# Designing a minibinder against a PTHB1 N-terminal domain-containing protein

The surface covered by this minibinder combined strands bearing hydrophobic side chains, accessible backbone and flanking loops. It belonged to a PTHB1 N-terminal domain-containing protein from Strongyloidea, represented here by what may be a single domain. The 65-residue binder met it with two helices and their connecting loop.

Target sequence: MPEHAYNMCTVPSPTTLQILVQSVGCVLTLYQGDQCVFSRSPLPALHPGPLSYCYPSSSLVTSNGGRLHSVKFSLLAGLGNTGKRVTFDWTFHLGDTCIDMAMEDTPPIQPSIICLCRYTVYCLTTGGTVRWQIRLEQVGTALMVYNVGSEYINLQNIYK

Starting binder: YSIREIIRLMIRQTKRLIKFRRILREAIKSGRTSSRLLRLIINSIEGIIDRLEELEEEMMERMYA

Co-folded model of the target and the binder:
């Protein structure tokens, strides 16, 4: 049976492409070039969810169970495959299911985590505090974020 | 699933497909990605395409049933 990834993202590196893969079983595996650097499940609830790498804070942000969790990437890499649980540097309670997530870090916009939920879009700082939120008229479907000259984020990512 | 729900699922899968294709291109361009990882990415893309085909078939059934 071929393996499938639930989600993946690139992790910035000055020398080698790094790809973080989230399996259906919530196992996070980091590949650096052709090497598997670590493989572990850092979340207490083992349901896979949206995943994003936050370059300015060097943190992984993921969603599970109506919450967002941020964990320092160095902590994940430092623990290796020990099986120990990680400590999150912050948790934000969405109160809603996160459907999609994106990192907006194009200058001059301050880095932000955009989280699309069923009924709300949140924009958080990299430290987990709300910059703004918008209530949706219909259930959210997909997130598309773009920058038009730095000051505009279009959040019309909901299809009927 | 309703037709509206099927469309929402298809949009989500399409976004995943675009993302995974971008990552595949980056991995190929790097020239240093293992055959194992490339196969994982390709298999994941194929799975998304299969899911989209299933959703399209289900939507057609709802429209003409």
């Amino acid at each position: 049976m071929p393996e499938h990834a639930y989600n993946m993202c690139t992790v910035p590196s000055p020398t080698t492409l790094q790809i973080l893969v989230q399996s259906v079983g919530c196992v996070l595996t980091l590949y650096q070039g052709d090497q598997c650097v670590f493989s572990r499940s850092p979340l207490p609830a083992l349901h896979p969810g949206p995943l994003s790498y936050c370059y300015p804070s060097s943190s992984l942000v993921t969603s599970n169970g109506g919450r967002l969790h941020s964990v320092k990437f160095s902590l994940l890499a430092g623990l290796g495959n020990t099986g120990k649980r990680v400590t999150f540097d912050w948790t934000f309670h969405l109160g809603d299911t996160c459907i999609d997530m994106a990192m907006e870090d194009t200058p001059p916009i301050q880095p932000s985590i955009i989280c699309l939920c069923r009924y709300t879009v949140y924009c958080l700082t990299t430290g987990g505090t709300v910059r703004w939120q918008i209530r949706l008229e219909q259930v959210g479907t997909a997130l598309m974020v773009y920058n038009v000259g730095s000051e505009y984020i279009n959040l019309q990512n909901i299809y009927k | 699933y309703s037709i509206r729900e099927i469309i929402r699922l298809m949009i989500r899968q399409t976004k995943r497909l675009i993302k995974f294709r971008r990552i595949l291109r980056e991995a190929i361009k790097s020239g240093r990605t293992s055959s194992r990882l490339l196969r994982l990415i390709i298999n994941s893309i194929e799975g998304i395409i299969d899911r989209l085909e299933e959703l399209e078939e289900e939507m057609m059934e709802r429209m003409y049933a």

All structures here were modelled, and every effect on binding is a prediction rather than a measurement. Each variant was made from the incumbent, the best design so far, and its substitutions were carried forward only if it replaced that design.

## The helices over the central strands

L37V/L40F/I41M gave a poorer predicted binder. On helix 2, Leu37 had rested against target Ile19 and Tyr31, Leu40 against target Glu3, His4 and Val21, and Ile41 against target Met8. The variant could not be placed reliably. All the replacements were hydrophobic, suggesting that shape also mattered on this face.

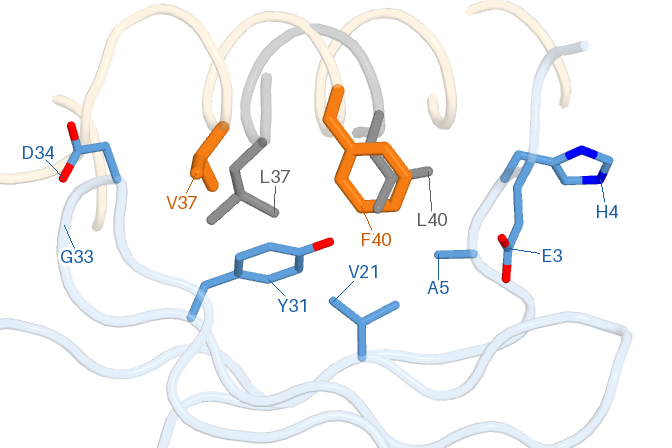
L40F and L37V are shown near target His4, Val21 and Tyr31, with old side chains gray, new ones orange and target residues blue. Only one of the repeated predictions is pictured each time, with dashes for its possible hydrogen bonds; the text goes by what most predictions agree on, which may be fewer bonds.

With K19V/S44D, the modelled interaction got weaker. Binder Lys19 had hydrogen-bonded to target Asn7 and the Met8 backbone, and binder Ser44 to the target Ala5 backbone. No dependable pose emerged, but valine's side chain cannot form such bonds, and aspartate may have placed charge uncomfortably close to backbone.

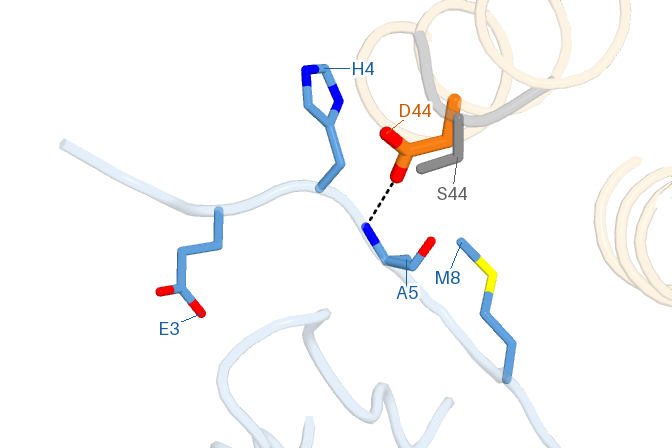
S44D is shown beside target His4, Ala5 and Met8.

R8V/I11M/S44A was computed to be unfavorable. Binder Arg8 and Ile11 had both leaned on target Thr141, while alanine removed the hydroxyl that Ser44 offered target Ala5. Either disturbance could have mattered, and the variant's placement was uncertain.

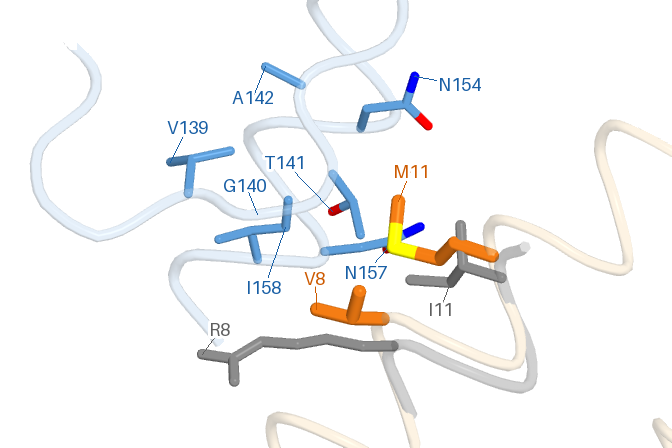
I11M and R8V appear near target Val139 through Ala142.

F20E/E26D was predicted to be very harmful. Binder Phe20 had covered target Asn7 and Met8, whereas Glu26 had only grazed target Thr10 and Leu17. Trading a central aromatic ring for a charge seemed the likelier cause, although no trustworthy pose supported that inference.

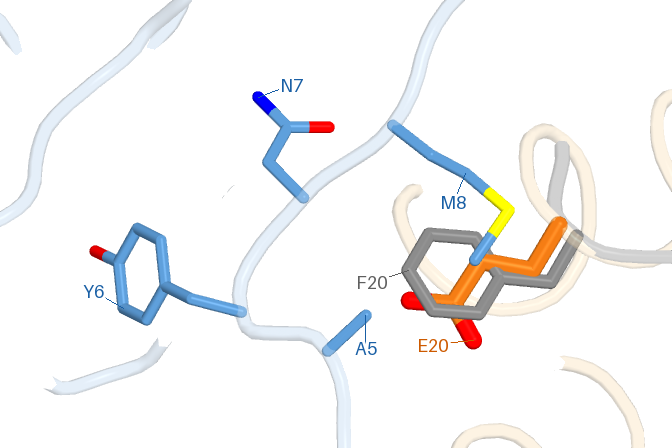
F20E is laid onto the earlier design's pose beside target Asn7 and Met8.

## The flanking loops and adjoining strands

R32K/G47A produced a better predicted binder and became the incumbent. Binder Lys32 preserved the backbone-to-backbone hydrogen bond with target Asp34. Ala47 packed against target His4, which glycine had scarcely reached, so its methyl may have filled a gap. Binder Asn43 also exchanged a hydrogen bond with target His4 for one with the Glu3 backbone.

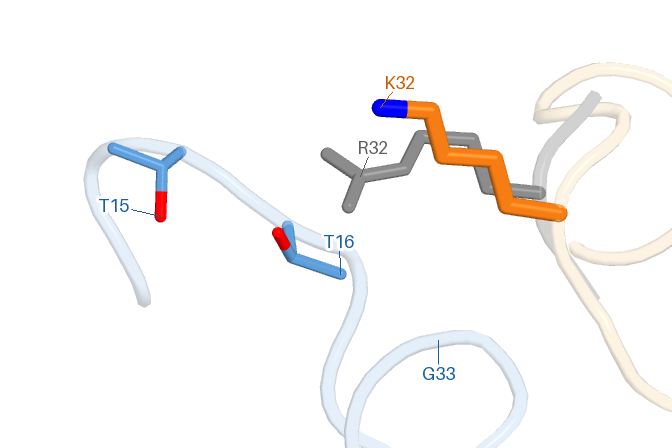
R32K is shown with target Thr15, Thr16 and Gly33.

R8S/I11Y/F20R was expected to reduce affinity sharply. It altered the binder's packing at target Thr141 and again replaced the ring over target Asn7 and Met8 with a charge. The complex was too uncertain to interpret, but both charge signs at binder position 20 had now accompanied large losses.

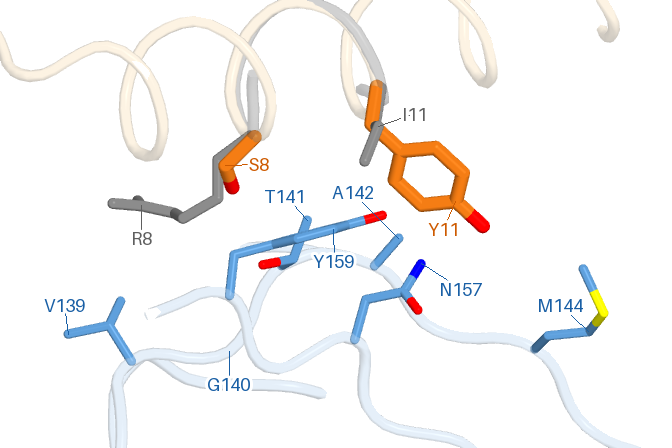
I11Y and R8S are laid onto the earlier design's pose near target Thr141 and Ala142.

The modelled interaction got much weaker with L37M/I41L/N43L. Binder Leu37 had contacted target Tyr31, Ile41 target Met8, and Asn43 target Pro2 and the Glu3 backbone. Leucine could not supply asparagine's side-chain hydrogen bond, though without a credible pose the altered packing was equally suspect.

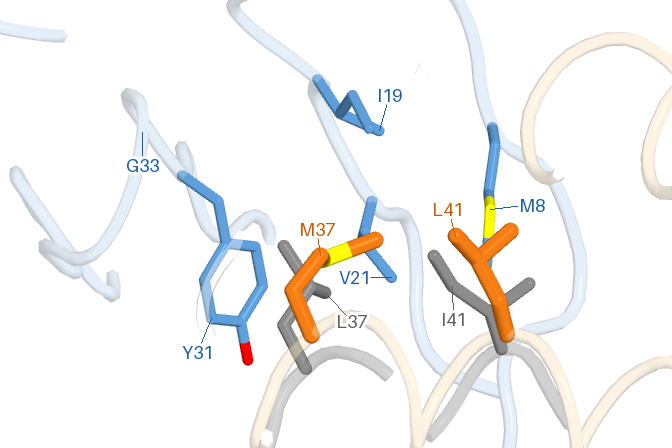
L37M and I41L appear among target Met8, Ile19 and Tyr31.

K19N/L37V/I48V was computed to be favorable and was carried forward. Binder Asn19 kept the hydrogen bond to the target Met8 backbone while giving up lysine's contacts with target Asn7 and Cys9, so a short polar group apparently sufficed. Binder Val37 still met target Tyr31, position 48 remained without steady contact, and Lys32 lost its bond to target Asp34. These contacts did not explain the gain.

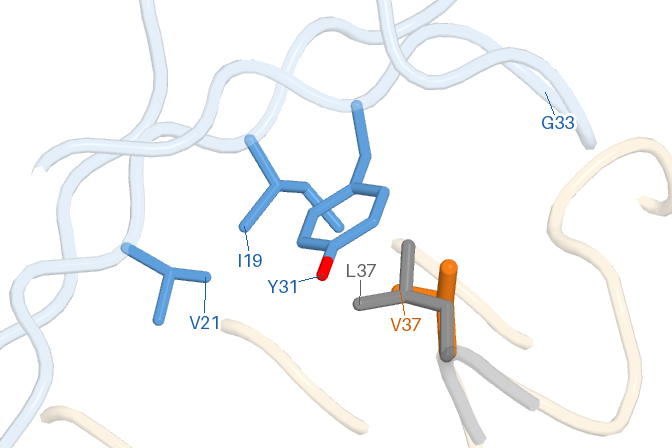
L37V is shown near target Ile19, Val21 and Tyr31.

## The patch from target Met8 to Leu17

E26M/S30E was expected to enhance affinity, and this variant became the incumbent. Binder Met26 settled against target Thr10 and Leu17, which glutamate had only brushed. Binder Glu30 retained serine's contact with target Leu17, reached Thr16 and hydrogen-bonded to the Leu17 backbone. Both substitutions plausibly improved coverage of this patch.

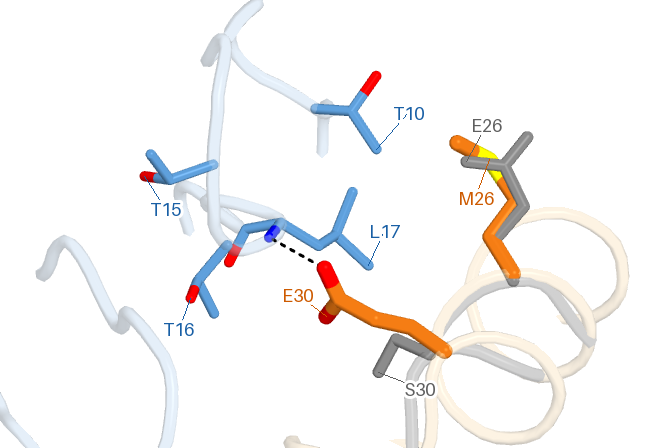
S30E and E26M are shown with target Thr10, Thr16 and Leu17.

E30V/S44R made a far poorer predicted binder. Valine could not reproduce the bond from binder Glu30 to the target Leu17 backbone, and arginine may have been too bulky where Ser44 had nestled against target Ala5. No reliable structure was available to distinguish these possibilities.

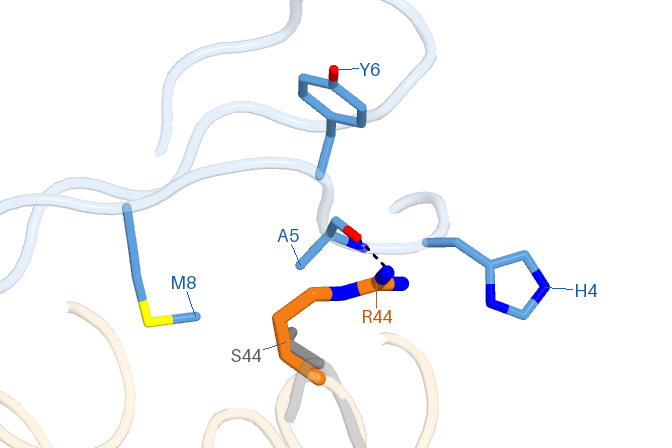
S44R appears beside target His4, Ala5 and Tyr6.

I23L/M26H was computed to be strongly unfavorable. Binder Leu23 kept target Met8 and Ile19 but lost Cys9, while binder His26 kept target Leu17 but lost Thr10. Helix 2 also shed packing against target Tyr31 and Ala5. Thinner central coverage probably outweighed peripheral gains, including binder Ile11 reaching target Tyr159.

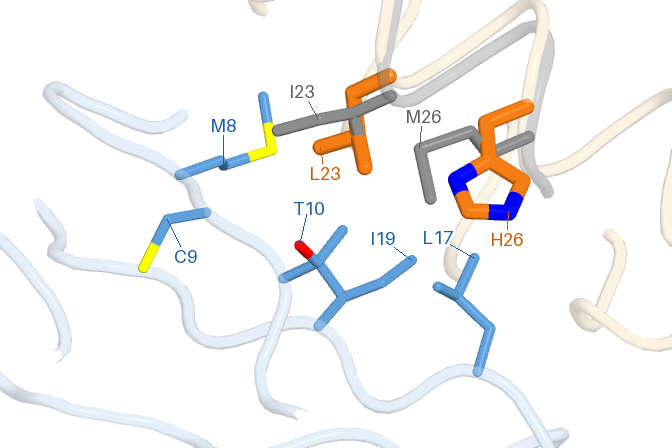
I23L and M26H are shown over target Cys9, Thr10 and Leu17.

For I23Y/I41W, a large drop in affinity was expected. Both binder isoleucines had touched target Met8, with Ile23 also spanning target Cys9 and Ile19. Large aromatic rings may have overcrowded this shared site, although their arrangement could not be established.

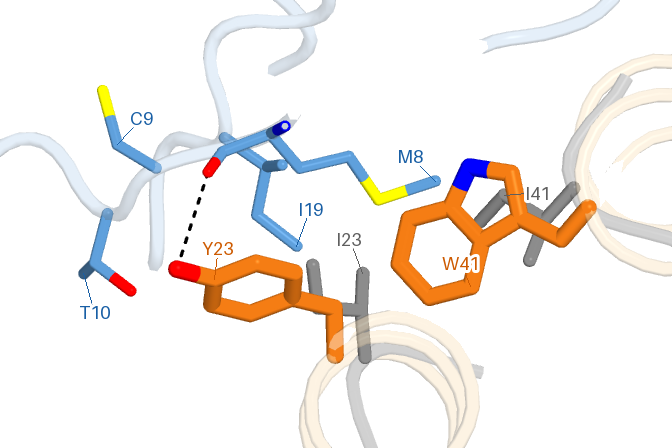
I23Y and I41W appear around target Met8 and Ile19.

## Target Asp100, Thr141 and the central patch

K15V/I23L/I41M greatly weakened the modelled interaction. Binder Lys15 had formed a salt bridge with target Asp100 and a hydrogen bond to the Leu143 backbone; valine merely touched target Ala142. Binder Leu23 lost target Cys9 and Ile19, although binder Met41 picked up the latter. Lost polar anchoring and altered packing could both have contributed.

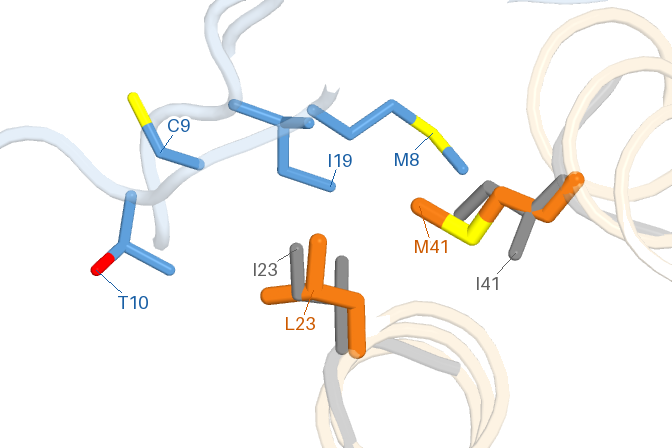
I23L and I41M are shown with target Met8, Cys9 and Ile19.

R8L/M26Y/S44A was predicted to be highly harmful. The binder shifted, and its position 8 moved from target Thr141 to Arg118. Binder Tyr26 only skimmed target Thr10 and Leu17, Ala44 lacked serine's bond to target Ala5, and binder Lys15 and Arg16 lost bonds to the target backbone. The damage thus appeared to spread beyond the substituted sites.

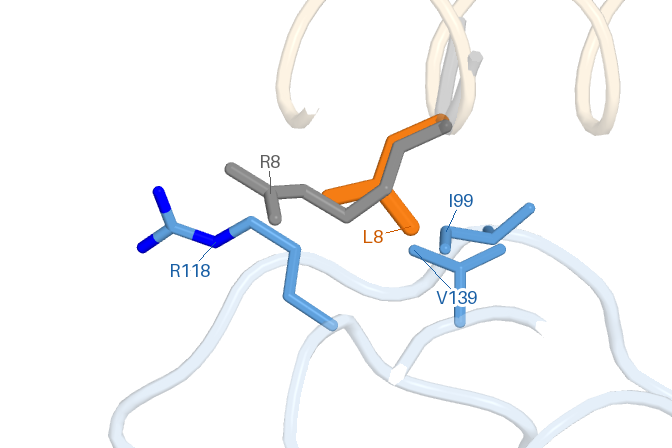
R8L is shown near target Ile99, Arg118 and Val139, with the old binder laid onto the new pose.

## Around the binder's connecting loop

Q13K/S34G/I49E strengthened the modelled interaction and replaced the incumbent. Binder Gly34 kept the backbone bond to target Gly33 but lost serine's packing against target Asp34; glycine may have eased the turn. Binder positions 13 and 49 had no persistent contact before or after. Binder Arg16 traded its bond to target Ala5 for additional bonding and packing with target Tyr6, leaving the source of the gain unclear.

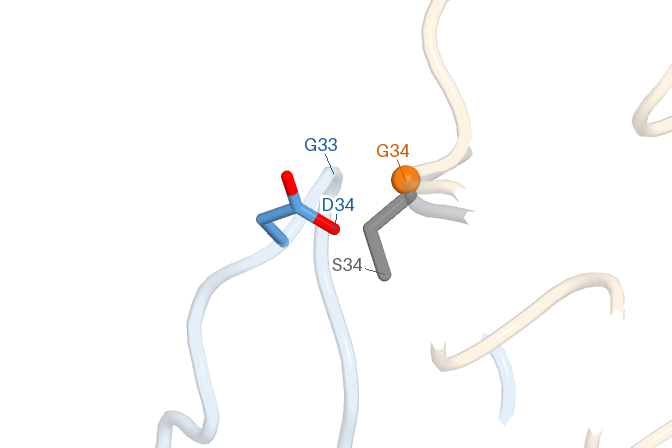
S34G appears beside target Gly33 and Asp34.

R16I/A27L/R36K was expected to reduce affinity. Binder Ile16 hardly reached target Tyr6, forfeiting arginine's hydrogen bonds, and contacts with target Thr16 and Gly33 also disappeared. New packing from binder Leu27 onto target Leu17, and bonds from the binder backbone at 36 and 37 to target Asp34, apparently did not compensate.

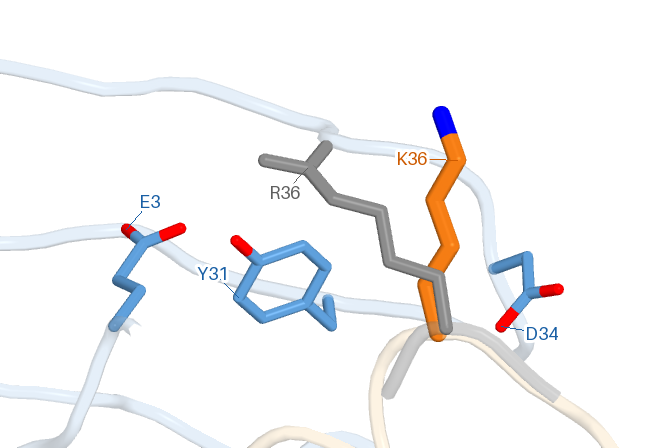
R36K is shown with target Glu3, Tyr31 and Asp34.

A poorer predicted binder came from R36Y/V37D. Unlike the loosely engaged arginine, binder Tyr36 hydrogen-bonded to target Glu3 and lay against Tyr31. Binder Asp37 left target Tyr31 for Ile19 and Gly33, while binder Gly34 lost its bond to target Gly33. Placing a carboxylate against hydrophobic surface may have cost more than the new bonds returned.

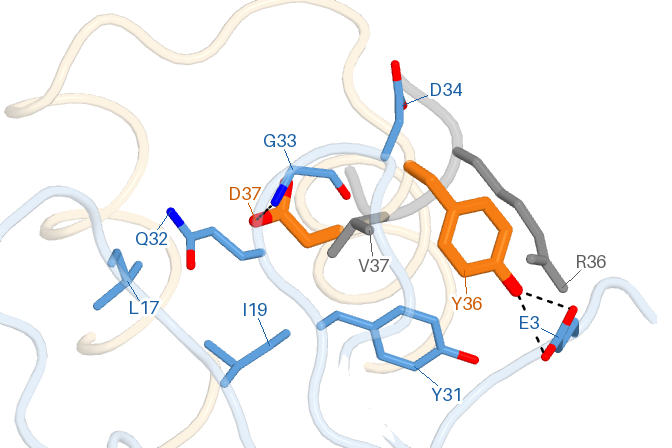
V37D and R36Y appear among target Glu3, Ile19, Tyr31 and Gly33.

## Along the binder's first helix

R4P/K29A was predicted to be harmless but brought no clear benefit, so the incumbent stayed. Binder Arg4 had only glanced off target Gln138, and Pro4, Lys29 and Ala29 made no sustained contact with the target. Proline was perhaps tolerated because it lay near the helix's start.

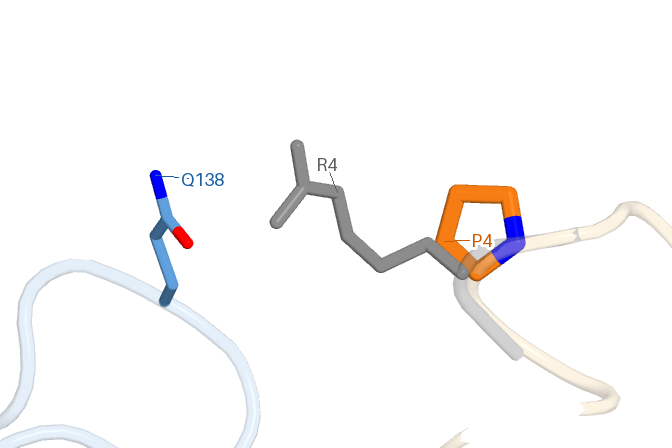
R4P is shown near target Gln138.

N19K/F20L was computed to be unfavorable. Binder Lys19 retained the bond to the target Met8 backbone and added packing against Cys9. Binder Leu20 still touched target Met8 but no longer Asn7, and binder Ile23 lost target Thr10. Leucine may have covered the strand less fully than phenylalanine, though its effect was not isolated.

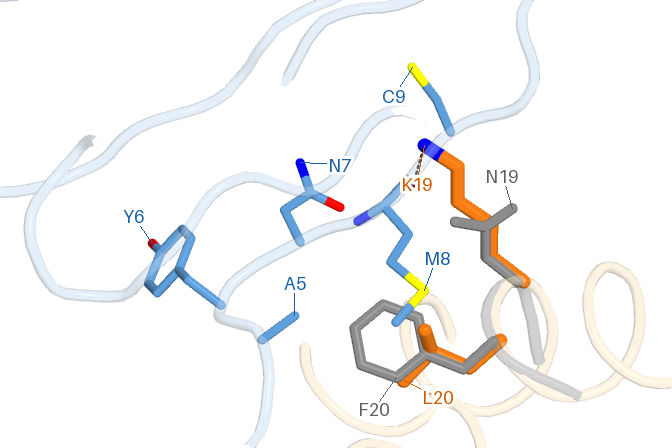
N19K and F20L are shown along target Asn7, Met8 and Cys9.

## The whole interface

The best design carried Q13K/K19N/E26M/S30E/R32K/S34G/L37V/G47A/I48V/I49E. It was a far better predicted binder than the start, with a confidently modelled interface.

Final binder: YSIREIIRLMIRKTKRLINFRRILRMAIKEGKTGSRVLRLIINSIEAVEDRLEELEEEMMERMYA

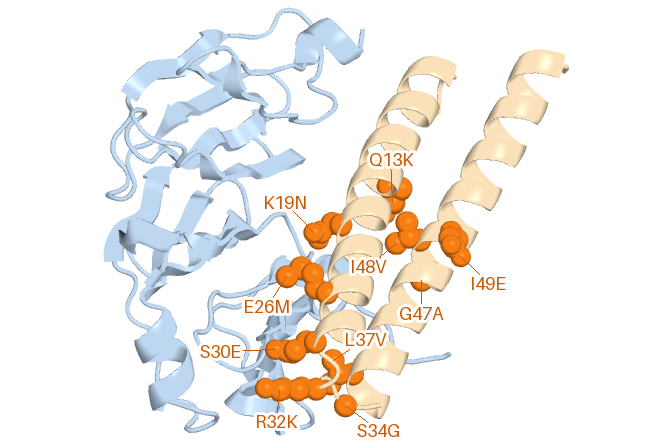
The final complex is shown with the target pale blue, the binder pale orange and side chains that differ from the start as orange spheres.

The predictions favored a closely fitted hydrophobic center: binder Phe20, Ile23 and Ile41 around target Met8, Met26 over target Thr10 and Leu17, and aliphatic residues at 37 and 40 against target Tyr31. Around it, they favored polar side chains able to bond to target backbone, namely binder Arg16, Asn19, Glu30, Asn43 and the small Ser44. Binder Lys15 supplied a positive charge for target Asp100, and Ala47 a methyl for target His4.

The predictions disfavored variants with charge at binder positions 20 or 37, reshaped or enlarged side chains at 23 and 41, rings at 26, a replacement for Ser44, or hydrophobic residues in place of the polar anchors. Because substitutions always came in groups, these position-by-position preferences remained inferences.